# Design review: a minibinder for a Mycobacteriaceae phage major capsid protein

A methionine stood out in the site on this phage major capsid protein from Mycobacteriaceae, its flexible, nonpolar side chain projecting from a helix among both hydrophobic and charged neighbors.

Target sequence: MYLSAERLALANQAVKETFEQCSIVWQAIPHWDTGDPGQITVADGKYSPAGFLSIDQKAIPFVITLAEANAPTPDLLLTQVMATAKDLAQQVDDAVLPLIFTGASTNTSTGGGPAALLASLIKTRARIEDAGYRAPSCIITNTEGLLKLSQFSSGVSILGQLTAAANVNSLYRTVPLNPSDGVLKLVFVGRRRRIPQGGAPQASPGEEPVDLAVALPPSLEVDGETGGNIQLTARIRYAKRITDANGLAALHA

Starting binder, 64 residues: SKFSEEEKLEIKMKYEGIALIPLFKKYIISEEAVKNFLRENFGPNNPSLEKEIEKFLERLRKLR

Folding the sequences together gives this model.
Amino acid sequence: MYLSAERLALANQAVKETFEQCSIVWQAIPHWDTGDPGQITVADGKYSPAGFLSIDQKAIPFVITLAEANAPTPDLLLTQVMATAKDLAQQVDDAVLPLIFTGASTNTSTGGGPAALLASLIKTRARIEDAGYRAPSCIITNTEGLLKLSQFSSGVSILGQLTAAANVNSLYRTVPLNPSDGVLKLVFVGRRRRIPQGGAPQASPGEEPVDLAVALPPSLEVDGETGGNIQLTARIRYAKRITDANGLAALHA
Amino acid sequence: SKFSEEEKLEIKMKYEGIALIPLFKKYIISEEAVKNFLRENFGPNNPSLEKEIEKFLERLRKLR
Repeated sequence: MYLSAERLALANQAVKETFEQCSIVWQAIPHWDTGDPGQITVADGKYSPAGFLSIDQKAIPFVITLAEANAPTPDLLLTQVMATAKDLAQQVDDAVLPLIFTGASTNTSTGGGPAALLASLIKTRARIEDAGYRAPSCIITNTEGLLKLSQFSSGVSILGQLTAAANVNSLYRTVPLNPSDGVLKLVFVGRRRRIPQGGAPQASPGEEPVDLAVALPPSLEVDGETGGNIQLTARIRYAKRITDANGLAALHA
Repeated sequence: SKFSEEEKLEIKMKYEGIALIPLFKKYIISEEAVKNFLRENFGPNNPSLEKEIEKFLERLRKLR
């Protein structure tokens, strides 16, 4: 007994939507469709010399029983699909976000107190704007960074003041930037166009300082069926491209 | 200064868990399935996990 077409369509939609809600890369980094799900390289988006990047794949195989797949309600199918898609999103974020941090043109130190953070963020804003990225920026940071950006001064959280001074309209917390030492790490992602929190749009290749070239969007594949089990894989094929490192700037404590 | 494991879990649930609420509503996922999902994905071995799950479920119910 196979997974019904209706259940497969529902599961596929759940993979896509769960990935989109869970991946900081997907939410913060503009993406574009390469047009060929099977391609193995993509242009790196640089001028001189132009080069190529390998397309990466993240793939998580998992198994459901025929009983789970055909239960009266789809709860068991959908929660396993959603758990797998969340893990896929984490694998992409783990692979990409540290490289955006290390690929920034600068990585400067900051103190963790309100005055030091304000000064560091204003300097970073100026660098990003000087590189030509004058739309509001995005901050991607670790747990320590989020907590420090949100700290209280005189009974009021400083987050609003810091993001306003830094011309930042989006803020994401991620684990991949969190080394075990509990130290603030963040990266400013400059923008050419306004991109709101939670909704990085499709962009023309090379328009923004970093993009995600997507050969195969987050999707579900049925690999086979044996012994009362259905074999499934959640997949994405992509390349992270830093087309202008000057549009990225990192801070650490 | 370091933040407690409880504060870290609260922020994780707020930033990562809340993003899933529209999906749980759209797909009509039962509260028992939501609890199990959160236990598996957000904090195995965290003693504050059940407290944060109850907060999450209260948010989910308010969106009815």

All structures and binding outcomes here were estimated by computation, and none was measured.

In the starting model, binder L23, F24 and F37 gathered around that methionine, target M82. Binder K26 and Y27 engaged target E17, binder S30 hydrogen-bonded to target D75, and binder F3 rested on target L147. Each candidate applied script-chosen edits to the baseline, the best binder up to that point. Edits were carried forward only where stated.

## 1. F3L and E16W

The F3L and E16W substitutions reduced predicted affinity. Binder loop residue F3 had leaned on target L147, while E16, in the binder's first helix, had no steady partner. The candidate could not be placed reliably, so contacts did not explain the loss.

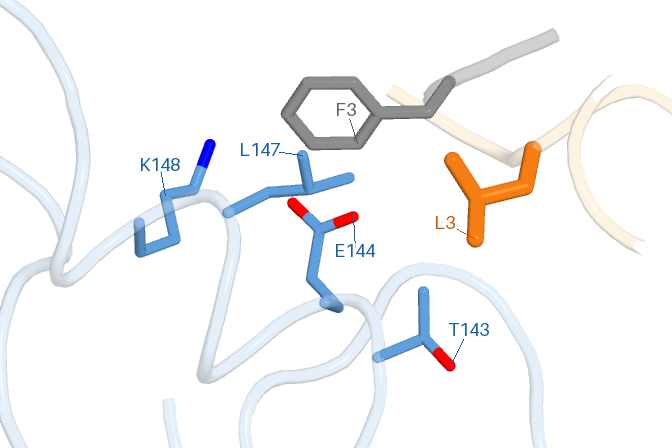
F3L, with the old side chain gray, the new one orange and target T143, E144, L147 and K148 blue. In every panel, a dashed line is a polar contact in that particular model; the text counts only contacts that most of the models share.

## 2. E16D and F24M

Predicted affinity after E16D and F24M stood below that of the baseline. Removing the first-helix ring at binder F24 may have thinned the packing on target M82, but the pose was uncertain and the acid at binder position 16 had also been shortened.

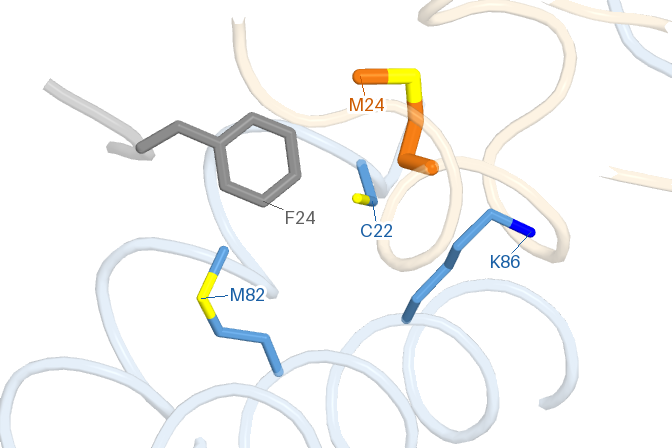
F24M, overlaid on the earlier pose, with target C22, M82 and K86.

## 3. Y15Q and F42D

Applied to the baseline, Y15Q and F42D disfavored modelled binding. Binder Y15 had only grazed target L146 and R173, and binder F42 target K86. These helical aromatics may have supported the binder's own fold, though no dependable pose emerged.

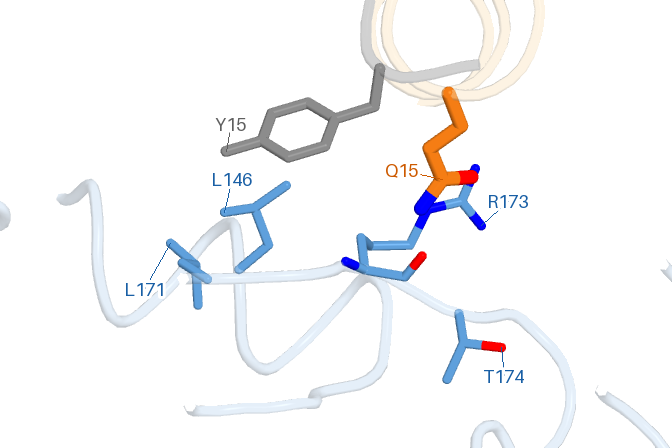
Y15Q, overlaid on the earlier pose, with target L146 and R173.

## 4. S30Y and F37S

The S30Y and F37S variant brought no predicted gain or loss. It replaced the binder loop serine that bonded to target D75 and the second-helix ring that covered target M82 and A83. Its placement was uncertain, leaving this tolerance unexplained.

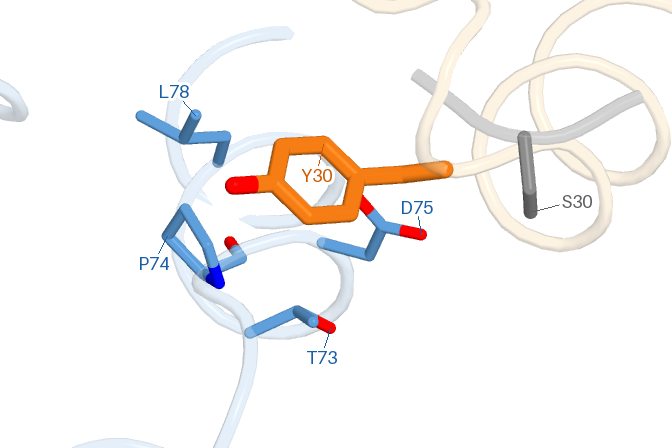
S30Y, overlaid on the earlier pose, with target P74, D75 and L78.

## 5. I11L and L23Y

With I11L and L23Y in the binder, the complex was expected to be less stable. In the binder's first helix, I11 had no steady contact, while L23 nestled among target E17, T18, Q21 and M82. Tyrosine may have been too bulky there, though no reliable pose showed it.

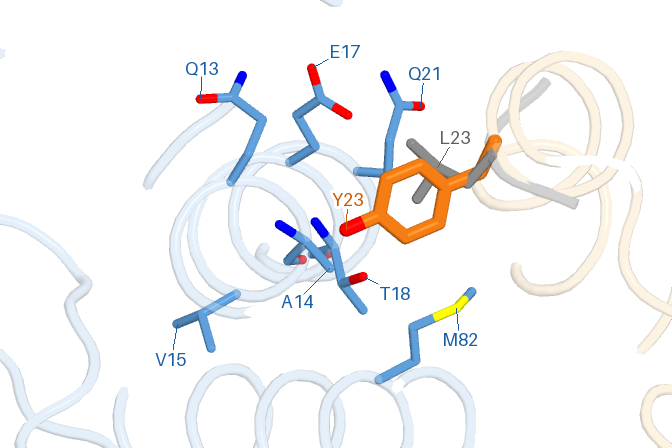
L23Y, overlaid on the earlier pose, with target E17, T18, Q21 and M82.

## 6. F3Y and R59K

F3Y and R59K appeared to have no effect on predicted binding. Tyrosine preserved the ring's contact with target L147, and position 59, in the binder's third helix, stayed off the interface. Binder L20 lost its contact with target C22.

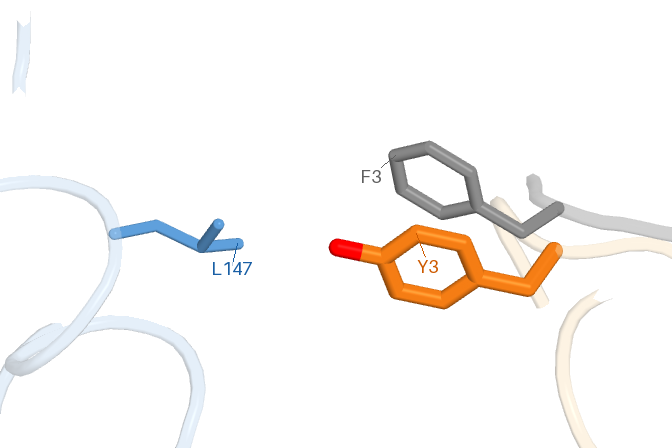
F3Y beside target L147, with the old binder overlaid on the new pose.

## 7. F24W and F37Y

The F24W and F37Y substitutions lowered computed affinity. Both binder phenylalanines had pressed against target M82. A larger ring or an added hydroxyl may have fitted that nonpolar patch poorly, but the new contacts could not be resolved.

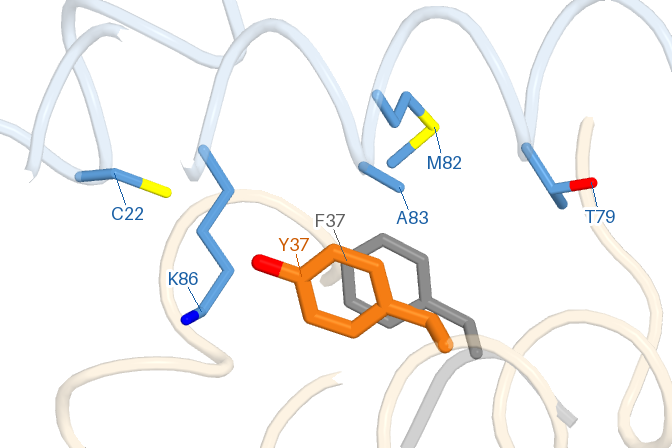
F37Y, overlaid on the earlier pose, with target M82, A83 and K86.

## 8. L20F and F24I

Modelled affinity after L20F and F24I fell below the baseline's. Binder L20 had met target C22, and binder F24 target M82. Moving the ring one helical turn kept both positions hydrophobic, suggesting that shape mattered too, although the pose was doubtful.

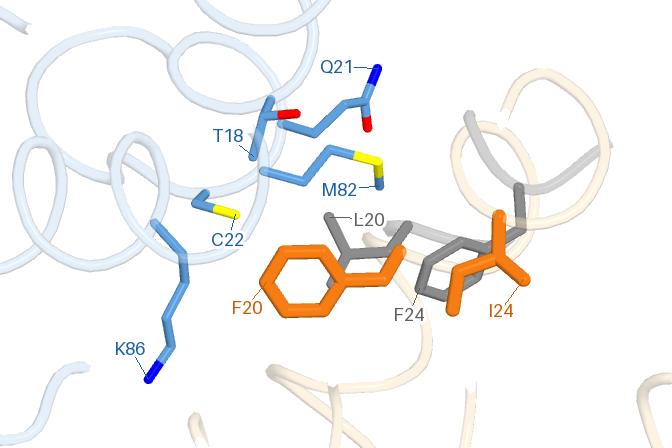
L20F and F24I with target T18, Q21, C22 and M82.

## 9. F3I and A19P

Applied to the baseline, F3I and A19P strongly favored predicted binding, and both were carried forward. Where binder F3 had packed only against target L147, the branched isoleucine also met target T143 and E144. Proline, like the first-helix alanine it replaced, just brushed target Q21.

Elsewhere, binder I11 reached target T143, binder Y27 hydrogen-bonded to the backbone of target A14, and binder I29 met target T79, while binder L20 left target C22. A better fit of the loop, a proline-induced adjustment of the helix, or both may have reseated the binder.

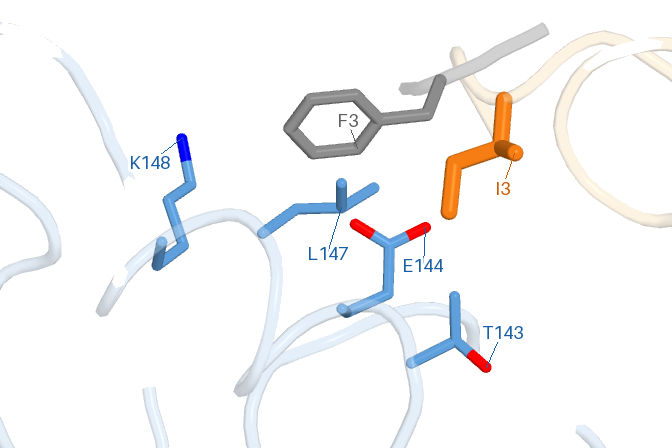
F3I with target T143, E144, L147 and K148.

## 10. I3Y and A33I

The I3Y and A33I variant was dropped, as it was predicted to bind far worse. Tyrosine retained target T143 and L147 but lost target E144. Binder position 33, in the second helix, extended its reach from target D75 to L76 and T79.

However, binder S30 lost its hydrogen bonds to target D75, and binder I11 left target T143. The added bulk may have displaced contacts worth more than those it made.

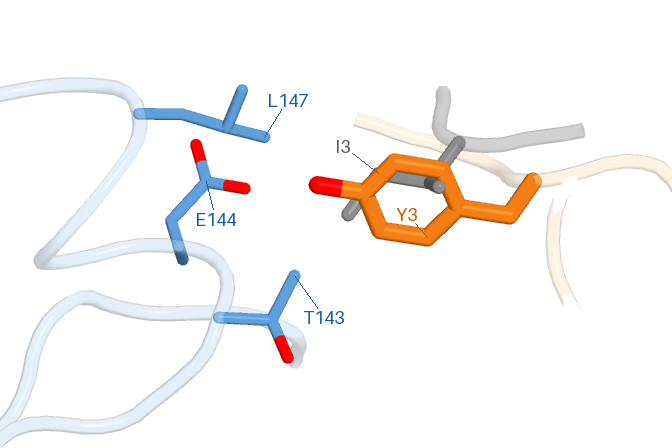
I3Y with target T143, E144 and L147.

## 11. L23K and N41D

Once the binder acquired L23K and N41D, the modelled complex was far less stable. Binder L23 had lain against target E17, T18 and M82, and binder N41 had skimmed target A83, K86 and D87. Burying a lysine or bringing an acid near target D87 could have been costly, but no trustworthy pose settled it.

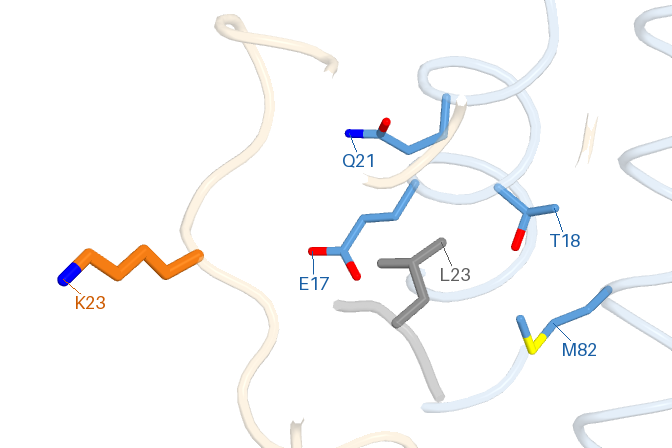
L23K, overlaid on the earlier pose, with target E17, T18 and M82.

## 12. I11D and Y27D

I11D and Y27D appeared to impair predicted binding severely. Binder I11 had covered target T143 and L147. Binder Y27 had spanned target L10, A14 and L78 while hydrogen-bonding to target E17 and the A14 backbone. Short, charged aspartates probably could not replace this first-helix packing, though their placement was unresolved.

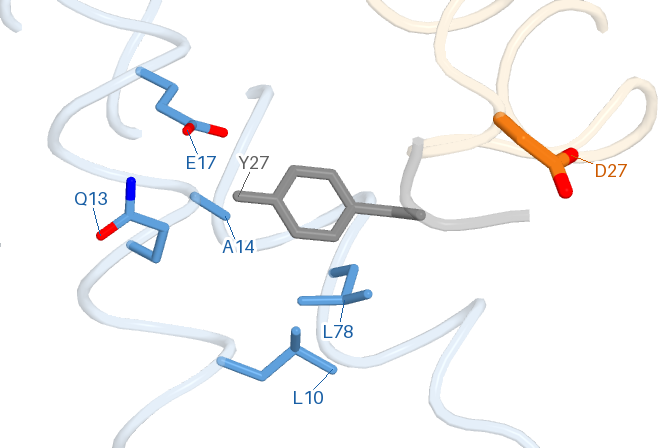
Y27D, overlaid on the earlier pose, with target L10, A14, E17 and L78.

## 13. S1R and I3K

The S1R and I3K substitutions reduced predicted affinity. Binder S1 had grazed target E144, and binder I3 had sat against target T143, E144 and L147. Neither new side chain held a steady contact, so the edits apparently gave up nonpolar packing without earning a salt bridge.

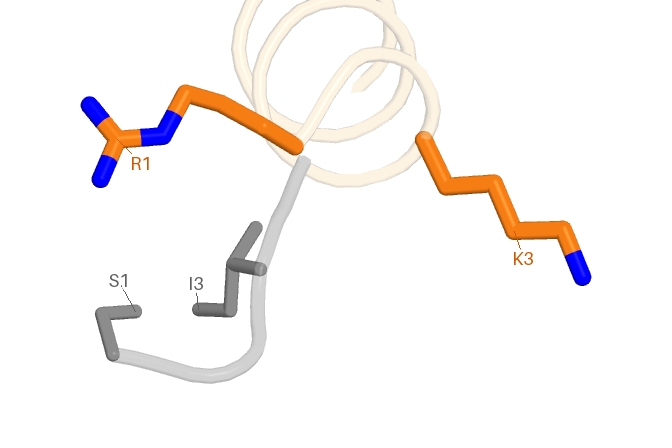
I3K and S1R, with the old binder overlaid on the new pose and no target residue close enough to draw.

## 14. K12Q and F37I

Computed affinity after K12Q and F37I stood far below that of the baseline. Binder K12 had only brushed target R173, whereas binder F37 had covered target M82 and A83. No reliable pose emerged, and ring loss alone was an incomplete explanation, since F37S had been tolerated alongside S30Y on the earlier baseline.

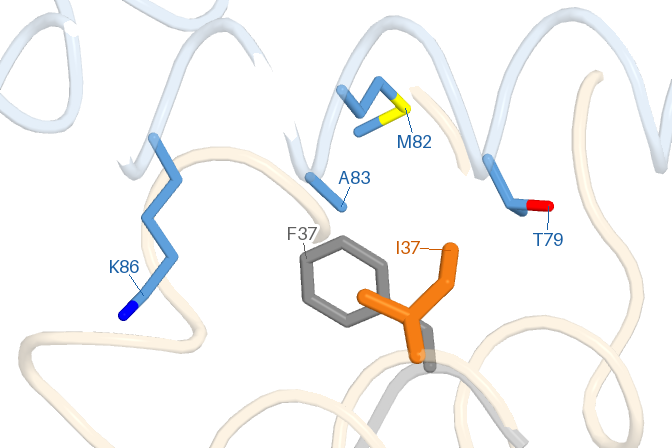
F37I, overlaid on the earlier pose, with target T79, M82 and A83.

## 15. P19H and S30H

Applied to the baseline, P19H and S30H strongly disfavored modelled binding. Binder position 19 still just reached target Q21, while binder H30 traded serine's hydrogen bonds with target D75 for packing against target P74 and L78. Binder N41 met target K86, but binder E16 lost its salt bridge to that lysine and binder I29 left target T79. The lost polar contacts plausibly outweighed the new packing, though removing proline may also have mattered.

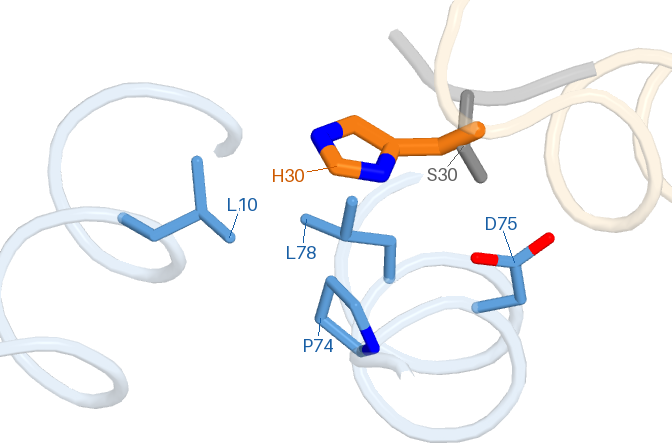
S30H with target P74, D75 and L78, the old binder overlaid on the new pose.

## 16. K12A and N41Q

The K12A and N41Q variant was predicted to bind better and became the baseline. Glutamine, one methylene longer than asparagine, turned a glancing approach from the binder's second helix into packing against target A83 and K86, with a hydrogen bond to that lysine. Binder A12 gave up only a faint touch on target R173.

Binder Y27 gained target Q13, while binder I3 left target E144 and binder F42 left target K86. Glutamine's reach was a plausible cause of the gain, but neither edit was tested alone.

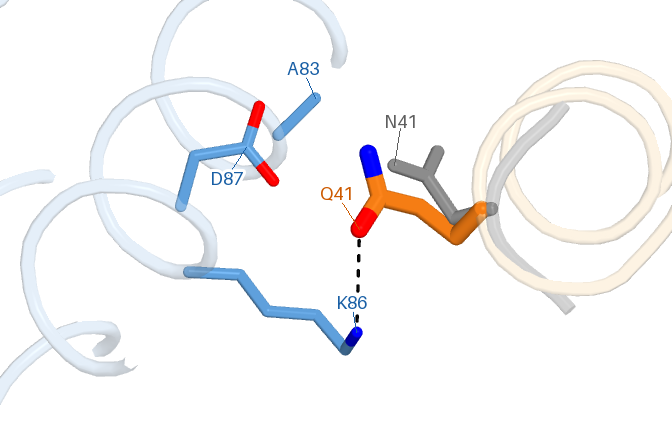
N41Q with target A83, K86 and D87.

## 17. A33S and P44G

With A33S and P44G in the binder, the complex was expected to be about as stable as before. Serine replaced alanine's packing against target D75 with a hydrogen bond, perhaps offset by the cost of shedding water. Binder loop position 44 had no steady contact in either form.

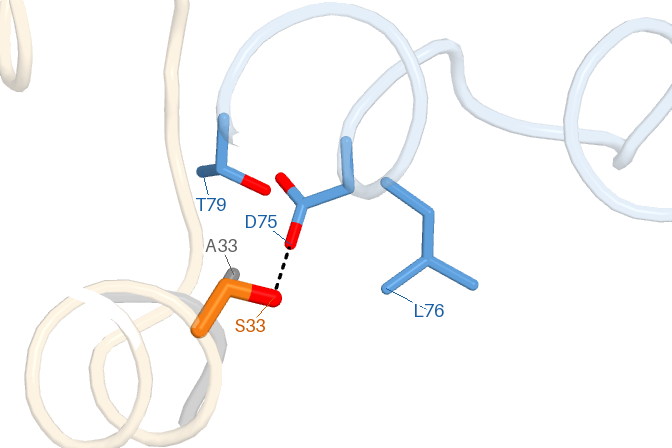
A33S with target D75, L76 and T79.

## 18. S48K and E52L

S48K and E52L appeared to leave predicted binding unchanged. Both sat in the binder's third helix, without steady target contacts before or after. Binder P19 settled against target Q21, while binder Q41 lost target A83.

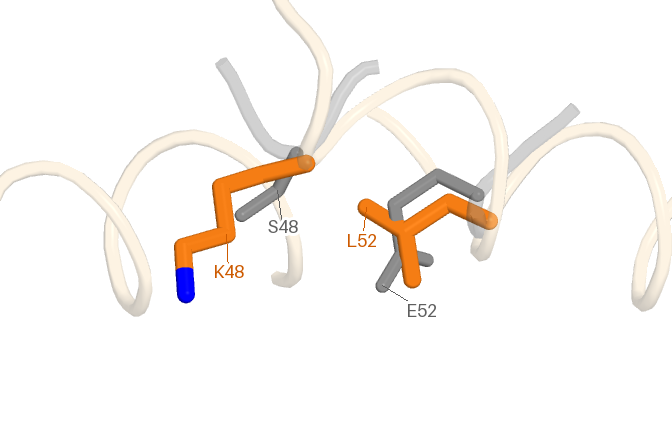
S48K and E52L, with no target residue close enough to draw.

## The best design and what the target favored

Candidate 16 was the best overall. It carried F3I, K12A, A19P and N41Q, had a confidently modelled interface, and was predicted to bind far better than the start.

Final sequence: SKISEEEKLEIAMKYEGIPLIPLFKKYIISEEAVKNFLREQFGPNNPSLEKEIEKFLERLRKLR

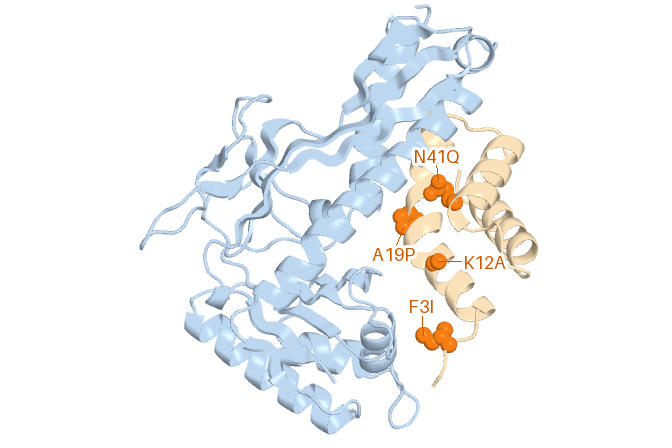
The final complex, with the target pale blue, the binder pale orange and side chains that differ from the start as orange spheres.

Because edits came in pairs, preferences at single positions remained inferences. The predictions favored nonpolar binder L23, F24 and F37 around target M82, with binder Y27 combining aromatic packing and hydrogen bonding near target A14 and E17. Against target T143 and L147, they favored isoleucines at binder positions 3 and 11, in a design with proline at 19.

Polar contacts completed the favored interface: binder S30 with target D75, binder K26 with target E17, binder E16 with target K86 and R173, and binder Q41 with target K86. Binder position 33 accepted a small side chain, either alanine or serine. The predictions argued against charge at binder positions 3, 11, 23 and 27, against replacing binder F24, and against bulk that cost the hydrogen bonds to target D75.